Designing a nanobody against a Knr4/Smi1-like protein

The target is a Knr4/Smi1-like domain-containing protein from Actinomycetes: MALPPDLLARLDAAVALYGAGEPATRGQLEEAVRGLRVALDPGYVELVGRHGGCFVGVPVHGLRNAPLLEDTDVATLTRTFRRDGWDVAEEGLVIGFDGSGNPLVVTNDGPVVTSDHDTGERYVLAETFADLLDQNVPDLAPPEGER

The starting binder is this nanobody: QVQLVETGGGLVQPGGSLRLSCTASGFNFRVYFMRWVRQAPGKGLEWLSGIFPGGTITTYADSVKGRFTISRDNAKNTLYLQMNSLQPDDTAVYFCAASLFYDFFLSVDESDIDYWGQGTQVTVSS

Computed backbone of the complex, before any changes:
Amino acid sequence: MALPPDLLARLDAAVALYGAGEPATRGQLEEAVRGLRVALDPGYVELVGRHGGCFVGVPVHGLRNAPLLEDTDVATLTRTFRRDGWDVAEEGLVIGFDGSGNPLVVTNDGPVVTSDHDTGERYVLAETFADLLDQNVPDLAPPEGER
Amino acid sequence: QVQLVETGGGLVQPGGSLRLSCTASGFNFRVYFMRWVRQAPGKGLEWLSGIFPGGTITTYADSVKGRFTISRDNAKNTLYLQMNSLQPDDTAVYFCAASLFYDFFLSVDESDIDYWGQGTQVTVSS
């Protein structure tokens, strides 16, 4: 599923503000995640193919990330969370983490989930990766004109 | 002339509640990571809570988790902290802080903050 054009425009503006990573092709992403048993979400592939790993209201790790993000590639990030015993990380691709270190997981079935390491509670952040982006990408247009 | 102005501080009894506000002007509030930080008498800065630009992802220090709630209203350029079950140890000057820097909120480095508020005093007194 390609990202909607209106969402892409908002993502481009966010990347212009927050910084870009190095674009990665689908083939490069597939090679990096080989053996991890993950389905690469089409919107994730499109975003990372366009901007590399970037922050767009939420962190989205690619292979080489914008300076704002920690420069850990998405495959290494996923392996690390699985090694450290996070059950939700087995459900798909760990694309980032929150300020408390909880993983953001794009599940193979589509929803984006996380888990609270203090309680172990799993919860759904968004029904799709595109929805996660839409809910979180900031609106860079001012509410009313300056001047 | 960037400004962050905290209001809502004051004197409260133990177990009470307060709601702090931080109103921003002079910059594009809605793209900034916002944080609440406090400084108790004779102590260093303690990072309490953070919130992403979109307002849906939040973090809390263990000392306030479950008692404090951070939120933001990007249409009003305002950051909030709802503080419940206040204890004498919560007595401090509370600051809001803005940055484009993303990190774990356990790290409070003054050089990473773009703008600081003036602070508001919260006193929890028996």

At the site, the binder's CDR1 loop meets target Leu17, Tyr18 and the stretch around Asp139. CDR2 lies against target Phe55, Val58, Gly99 and Asn136, while CDR3 reaches Leu68, Leu69 and Phe97. Numbering is sequential along each chain, with no antibody scheme.

All structures and binding changes here are computational predictions, not laboratory observations. Each design swaps binder residues in the running best, initially the starting nanobody, and is compared with it.

1. What does P53I do in CDR2, where proline rests against target Phe55? Computed binding goes down sharply. The binder cannot be placed reliably, so its new contacts are unknown. Proline's compact, rigid ring may shape the loop for this surface.

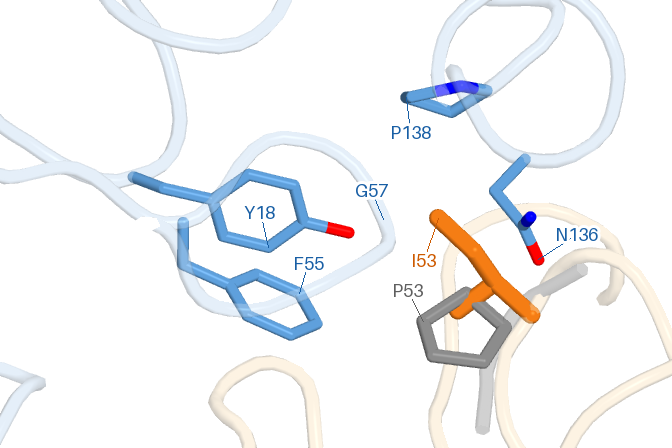
P53I near target Phe55 and Gly57, with the old side chain gray, the new one orange and target residues blue. Only one of the repeated predictions is pictured each time, with dashes for its possible hydrogen bonds; the text counts only contacts that most of the models share.

2. How does R30Y/F33V/I57K fare? Binder Arg30 hydrogen-bonds to the backbone of target Asp139, Leu140 and Ala141, while binder Phe33 and Ile57 touch target Phe55 and Val58, respectively. The combination is strongly disfavored by the calculation. No dependable complex emerges, and the blame cannot be divided among the swaps.

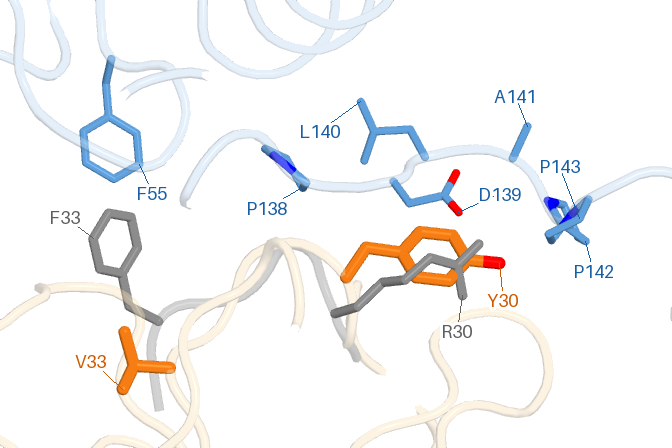
R30Y and F33V near target Phe55, Asp139 and Leu140.

3. What about Y102F in CDR3? The tyrosine touches target Leu68 and Leu69 and hydrogen-bonds to the backbone of Phe97. Removing its hydroxyl is predicted to diminish binding greatly, leaving the placement uncertain. The interface, as it stands, may depend on that bond.

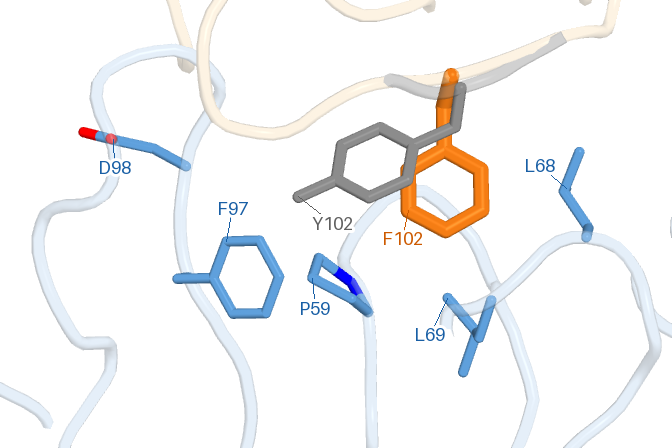
Y102F overlaid on the earlier pose, near target Leu68 and Phe97.

4. What happens with F52W/G54R/Y102R? Besides replacing that tyrosine, it changes binder Phe52, which meets target Phe55, and binder Gly54, which grazes target Asn136. Computed binding goes down, with no trustworthy arrangement to inspect. Added bulk and charge could both be awkward among the target's nonpolar side chains.

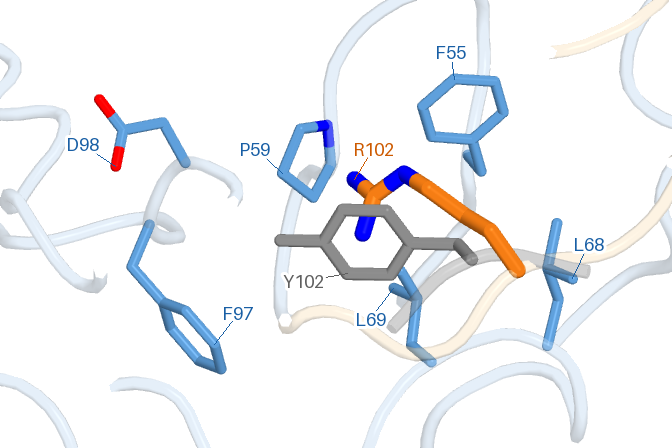
Y102R overlaid on the earlier pose, near target Leu68, Leu69 and Phe97.

5. Where does R30W/P53Y/T56Y lead? Aromatic rings replace the binder's backbone-binding arginine, its proline beside target Phe55, and a threonine hydrogen-bonded to target Asn136. The set is computed to be highly unfavorable. Its contacts are unresolved, though crowding and lost hydrogen bonds are plausible causes.

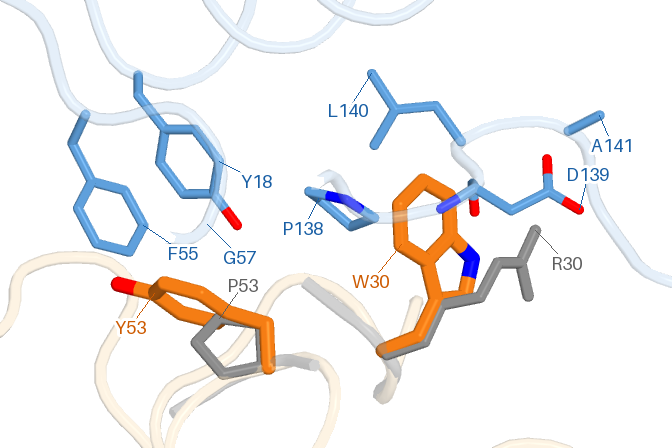
R30W and P53Y overlaid on the earlier pose, near target Phe55 and Asp139.

6. Does F33A matter, given that this CDR1 ring leans on target Phe55? Computed binding is essentially unchanged, and the swap is not kept. Alanine makes no lasting contact, but binder Phe52 picks up target Pro59, perhaps compensating for the missing ring.

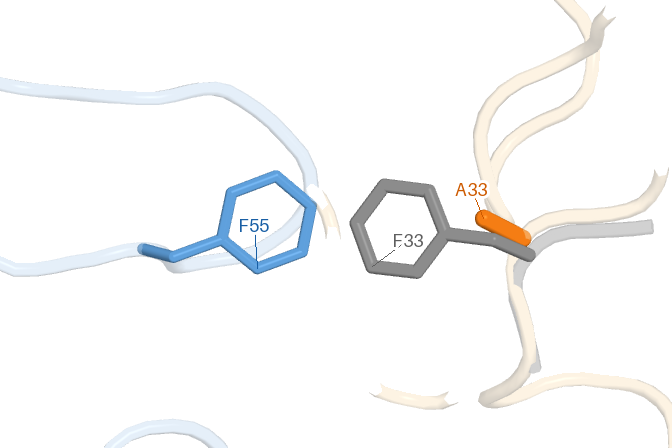
F33A beside target Phe55.

7. How does P53M, a flexible chain, compare with the proline against target Phe55? Computed binding falls steeply, and no clear binding mode emerges. Methionine and isoleucine are both hydrophobic, so proline's shape probably matters more than its greasiness.

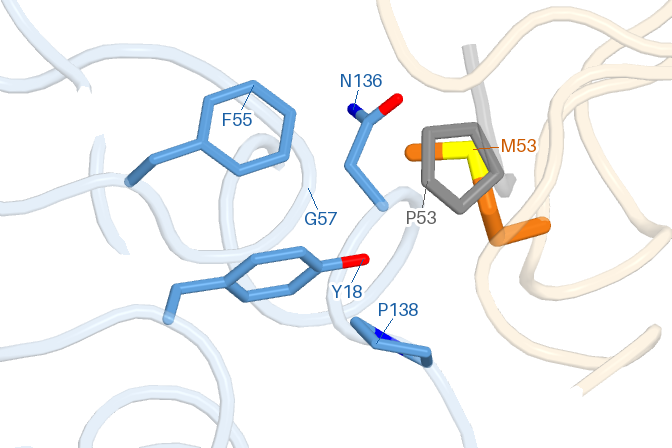
P53M near target Tyr18, Phe55 and Gly57.

8. What does R30Y do alone, replacing the arginine that bonds to the target backbone around Leu140? It is disfavored by the calculation. The geometry is uncertain, but tyrosine probably cannot match arginine's spread of hydrogen-bond donors.

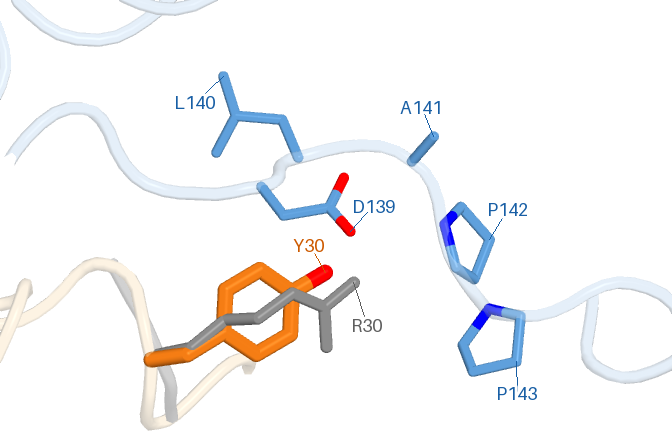
R30Y near target Asp139, Leu140 and Ala141.

9. And R30L, at the same arginine, which also lies against target Asp139 and Pro143? Leucine is predicted to diminish binding, with no settled placement. Like tyrosine, it lacks the positive charge that may suit this acidic loop.

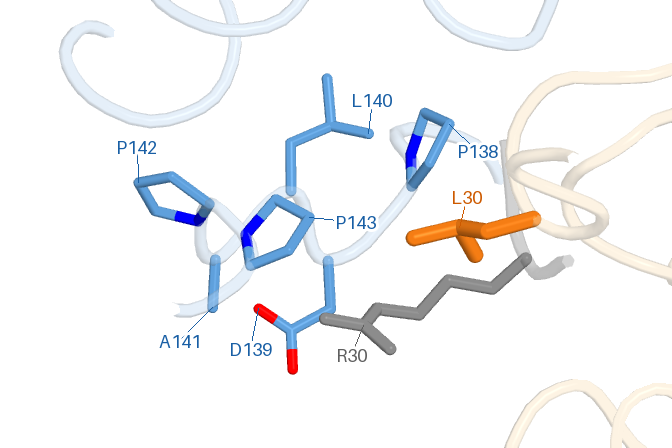
R30L near target Asp139, Leu140 and Pro143.

10. What follows from F105N, where a CDR3 phenylalanine only brushes target Gly99? Computed binding goes down, and the binder's position becomes unclear. So faint a contact does not explain the result; the ring might support CDR3 itself.

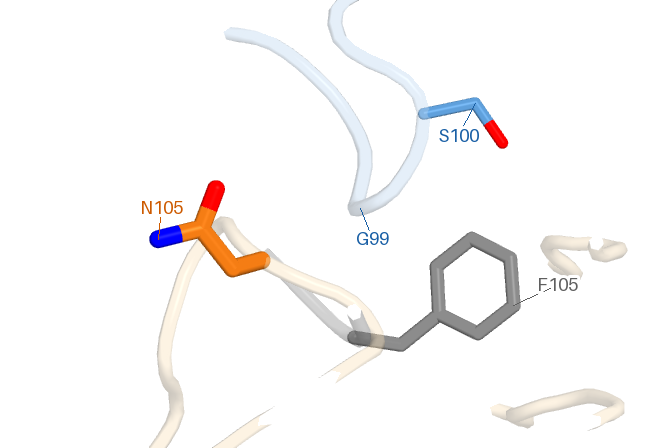
F105N near target Gly99 and Ser100.

11. How does F52E play out, putting an acid in place of the CDR2 ring next to target Phe55? It is computed to be very unfavorable and yields no credible complex. Burying a charge against this nonpolar patch is likely costly.

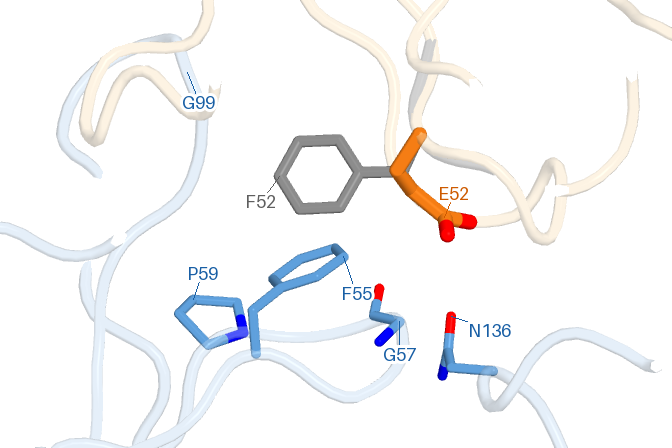
F52E overlaid on the earlier pose, near target Phe55 and Pro59.

12. What comes of T59Y, at a CDR2 threonine touching target Gly99? Computed binding goes up, making this the running best. Tyrosine covers target Asp98 as well as Gly99, and binder Phe52 gains contact with target Val58. A broad ring probably fits well over the backbone that glycine leaves exposed.

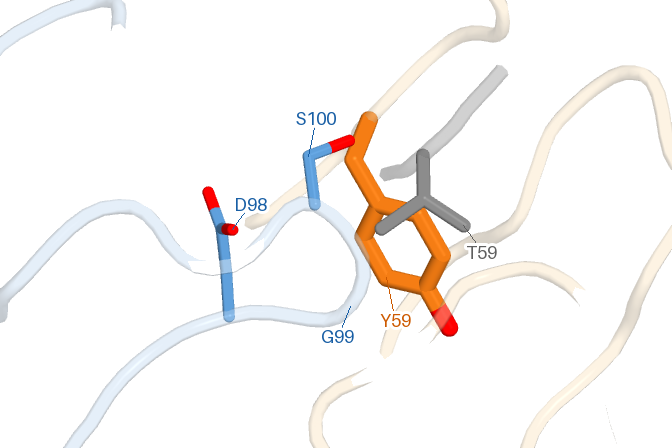
T59Y near target Asp98, Gly99 and Ser100.

13. What about F52Y/T58A/Y59T, which includes reversing that swap? Binder Phe52 now touches target Phe55, Val58, Pro59 and Asp98, while binder Thr58 skims that aspartate. The design is heavily disfavored by the calculation, and its contacts cannot be read. Losing binder Tyr59 plausibly contributes, but no swap is isolated here.

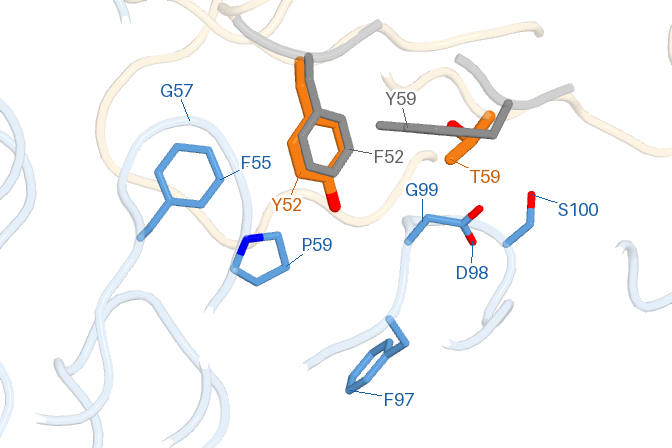
F52Y and Y59T near target Phe55, Asp98 and Gly99.

14. How does Y102F behave with binder Tyr59 present? Binder Tyr102 contacts target Phe55, Pro59, Leu68 and Leu69 and still bonds to the Phe97 backbone. This time the swap is predicted to boost binding and joins the running best. Phenylalanine sits against target Asp98, which alone hardly explains the gain. Since design 3 differs only at position 59, the tyrosine there may anchor the binder enough to make the hydrogen bond dispensable.

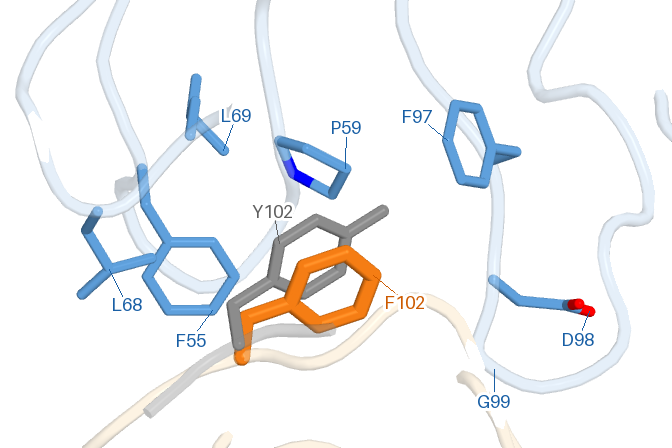
Y102F near target Leu68, Phe97 and Asp98.

15. What does F33P/T56K/L106G do across the three loops? Binder Phe33 touches target Phe55, binder Thr56 hydrogen-bonds to target Asn136, and binder Leu106 shares a backbone hydrogen bond with target Gly99. The trio is favored by the calculation and carried forward. Proline keeps the Phe55 contact, lysine grazes target Gln135 and Asn136, and glycine has no steady partner. Binder Pro53, Tyr59 and Phe102 gain target Gly57, Ser100 and Phe55, respectively, while binder Phe52 and Ile57 lose target Phe55 and Val58. The loops seem to resettle, and no single swap can take the credit.

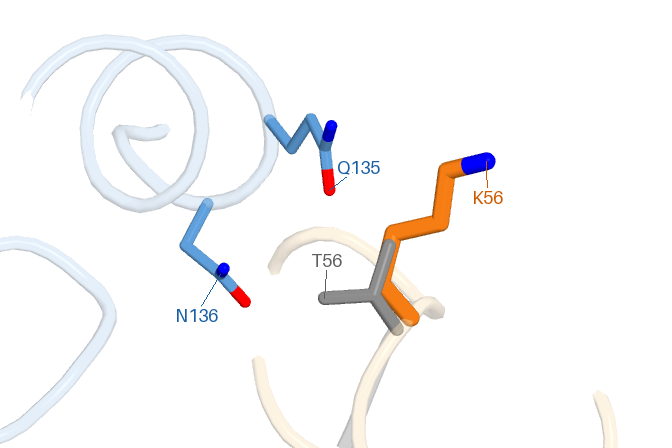
T56K near target Gln135 and Asn136.

16. What is the effect of F104D, at a CDR3 ring resting on target Phe97? Computed binding holds about level, so the running best keeps phenylalanine. Aspartate finds no consistent contact, suggesting that this aromatic pairing contributes little.

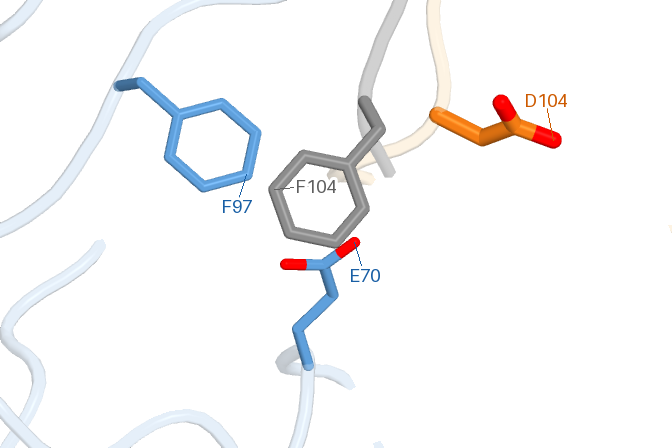
F104D near target Glu70 and Phe97.

17. How does G54K fare, where a CDR2 glycine lightly touches target Gln135 and Asn136? It is computed to be favorable and becomes the running best. Lysine lies along target Gln135 through Pro138, and binder Phe102 gains a backbone hydrogen bond with target Leu68. The added contact apparently outweighs any repulsion from nearby target Arg10.

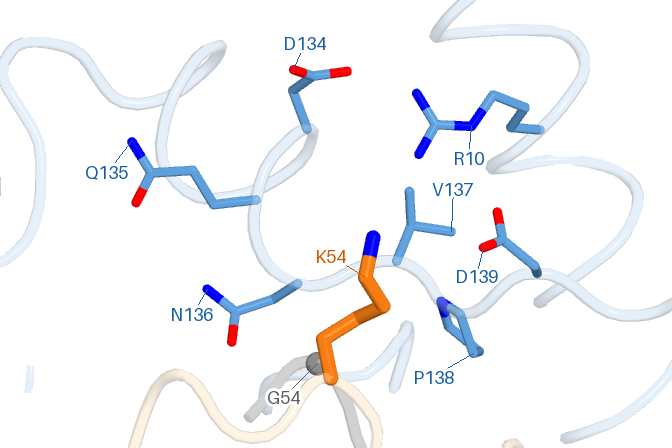
G54K near target Arg10, Gln135, Asn136 and Pro138.

The overall best is design 17, carrying F33P/G54K/T56K/T59Y/Y102F/L106G, with a confidently modelled interface and computed binding far above the start: QVQLVETGGGLVQPGGSLRLSCTASGFNFRVYPMRWVRQAPGKGLEWLSGIFPKGKITYYADSVKGRFTISRDNAKNTLYLQMNSLQPDDTAVYFCAASLFFDFFGSVDESDIDYWGQGTQVTVSS

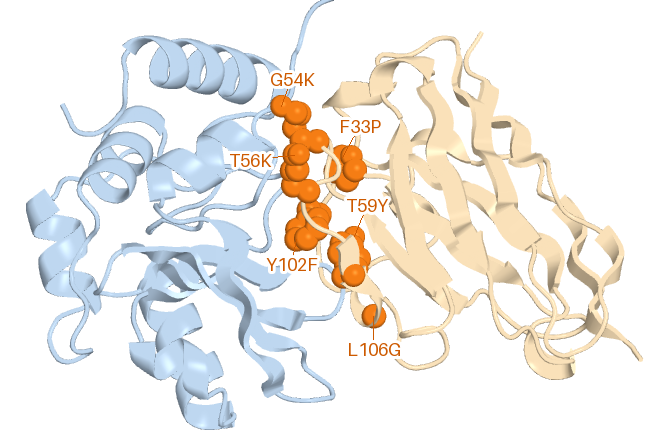
The final complex, with the target pale blue, the binder pale orange and side chains that differ from the start as orange spheres.

What does this target want? The predictions favor a nonpolar center, with binder Phe52 and Pro53 covering the target loop from Phe55 to Pro59. Around it, they favor tyrosine at binder position 59 over target Asp98 to Ser100, and a long lysine at 54 along target Gln135 to Pro138. Phenylalanine at binder position 102 is preferred with Tyr59 present, but strongly disfavored in the starting nanobody. Arginine is the best residue tried at binder position 30, although in the final model it simply rests against target Asp139, while binder Asn28 bonds to the target backbone.

The calculations argue against replacing binder Pro53 with larger hydrophobic residues, Phe52 with an acid, Arg30 with tyrosine or leucine, or Phe105 with asparagine. Binder positions 33 and 104 look more forgiving, as neither needs an aromatic ring to maintain predicted binding.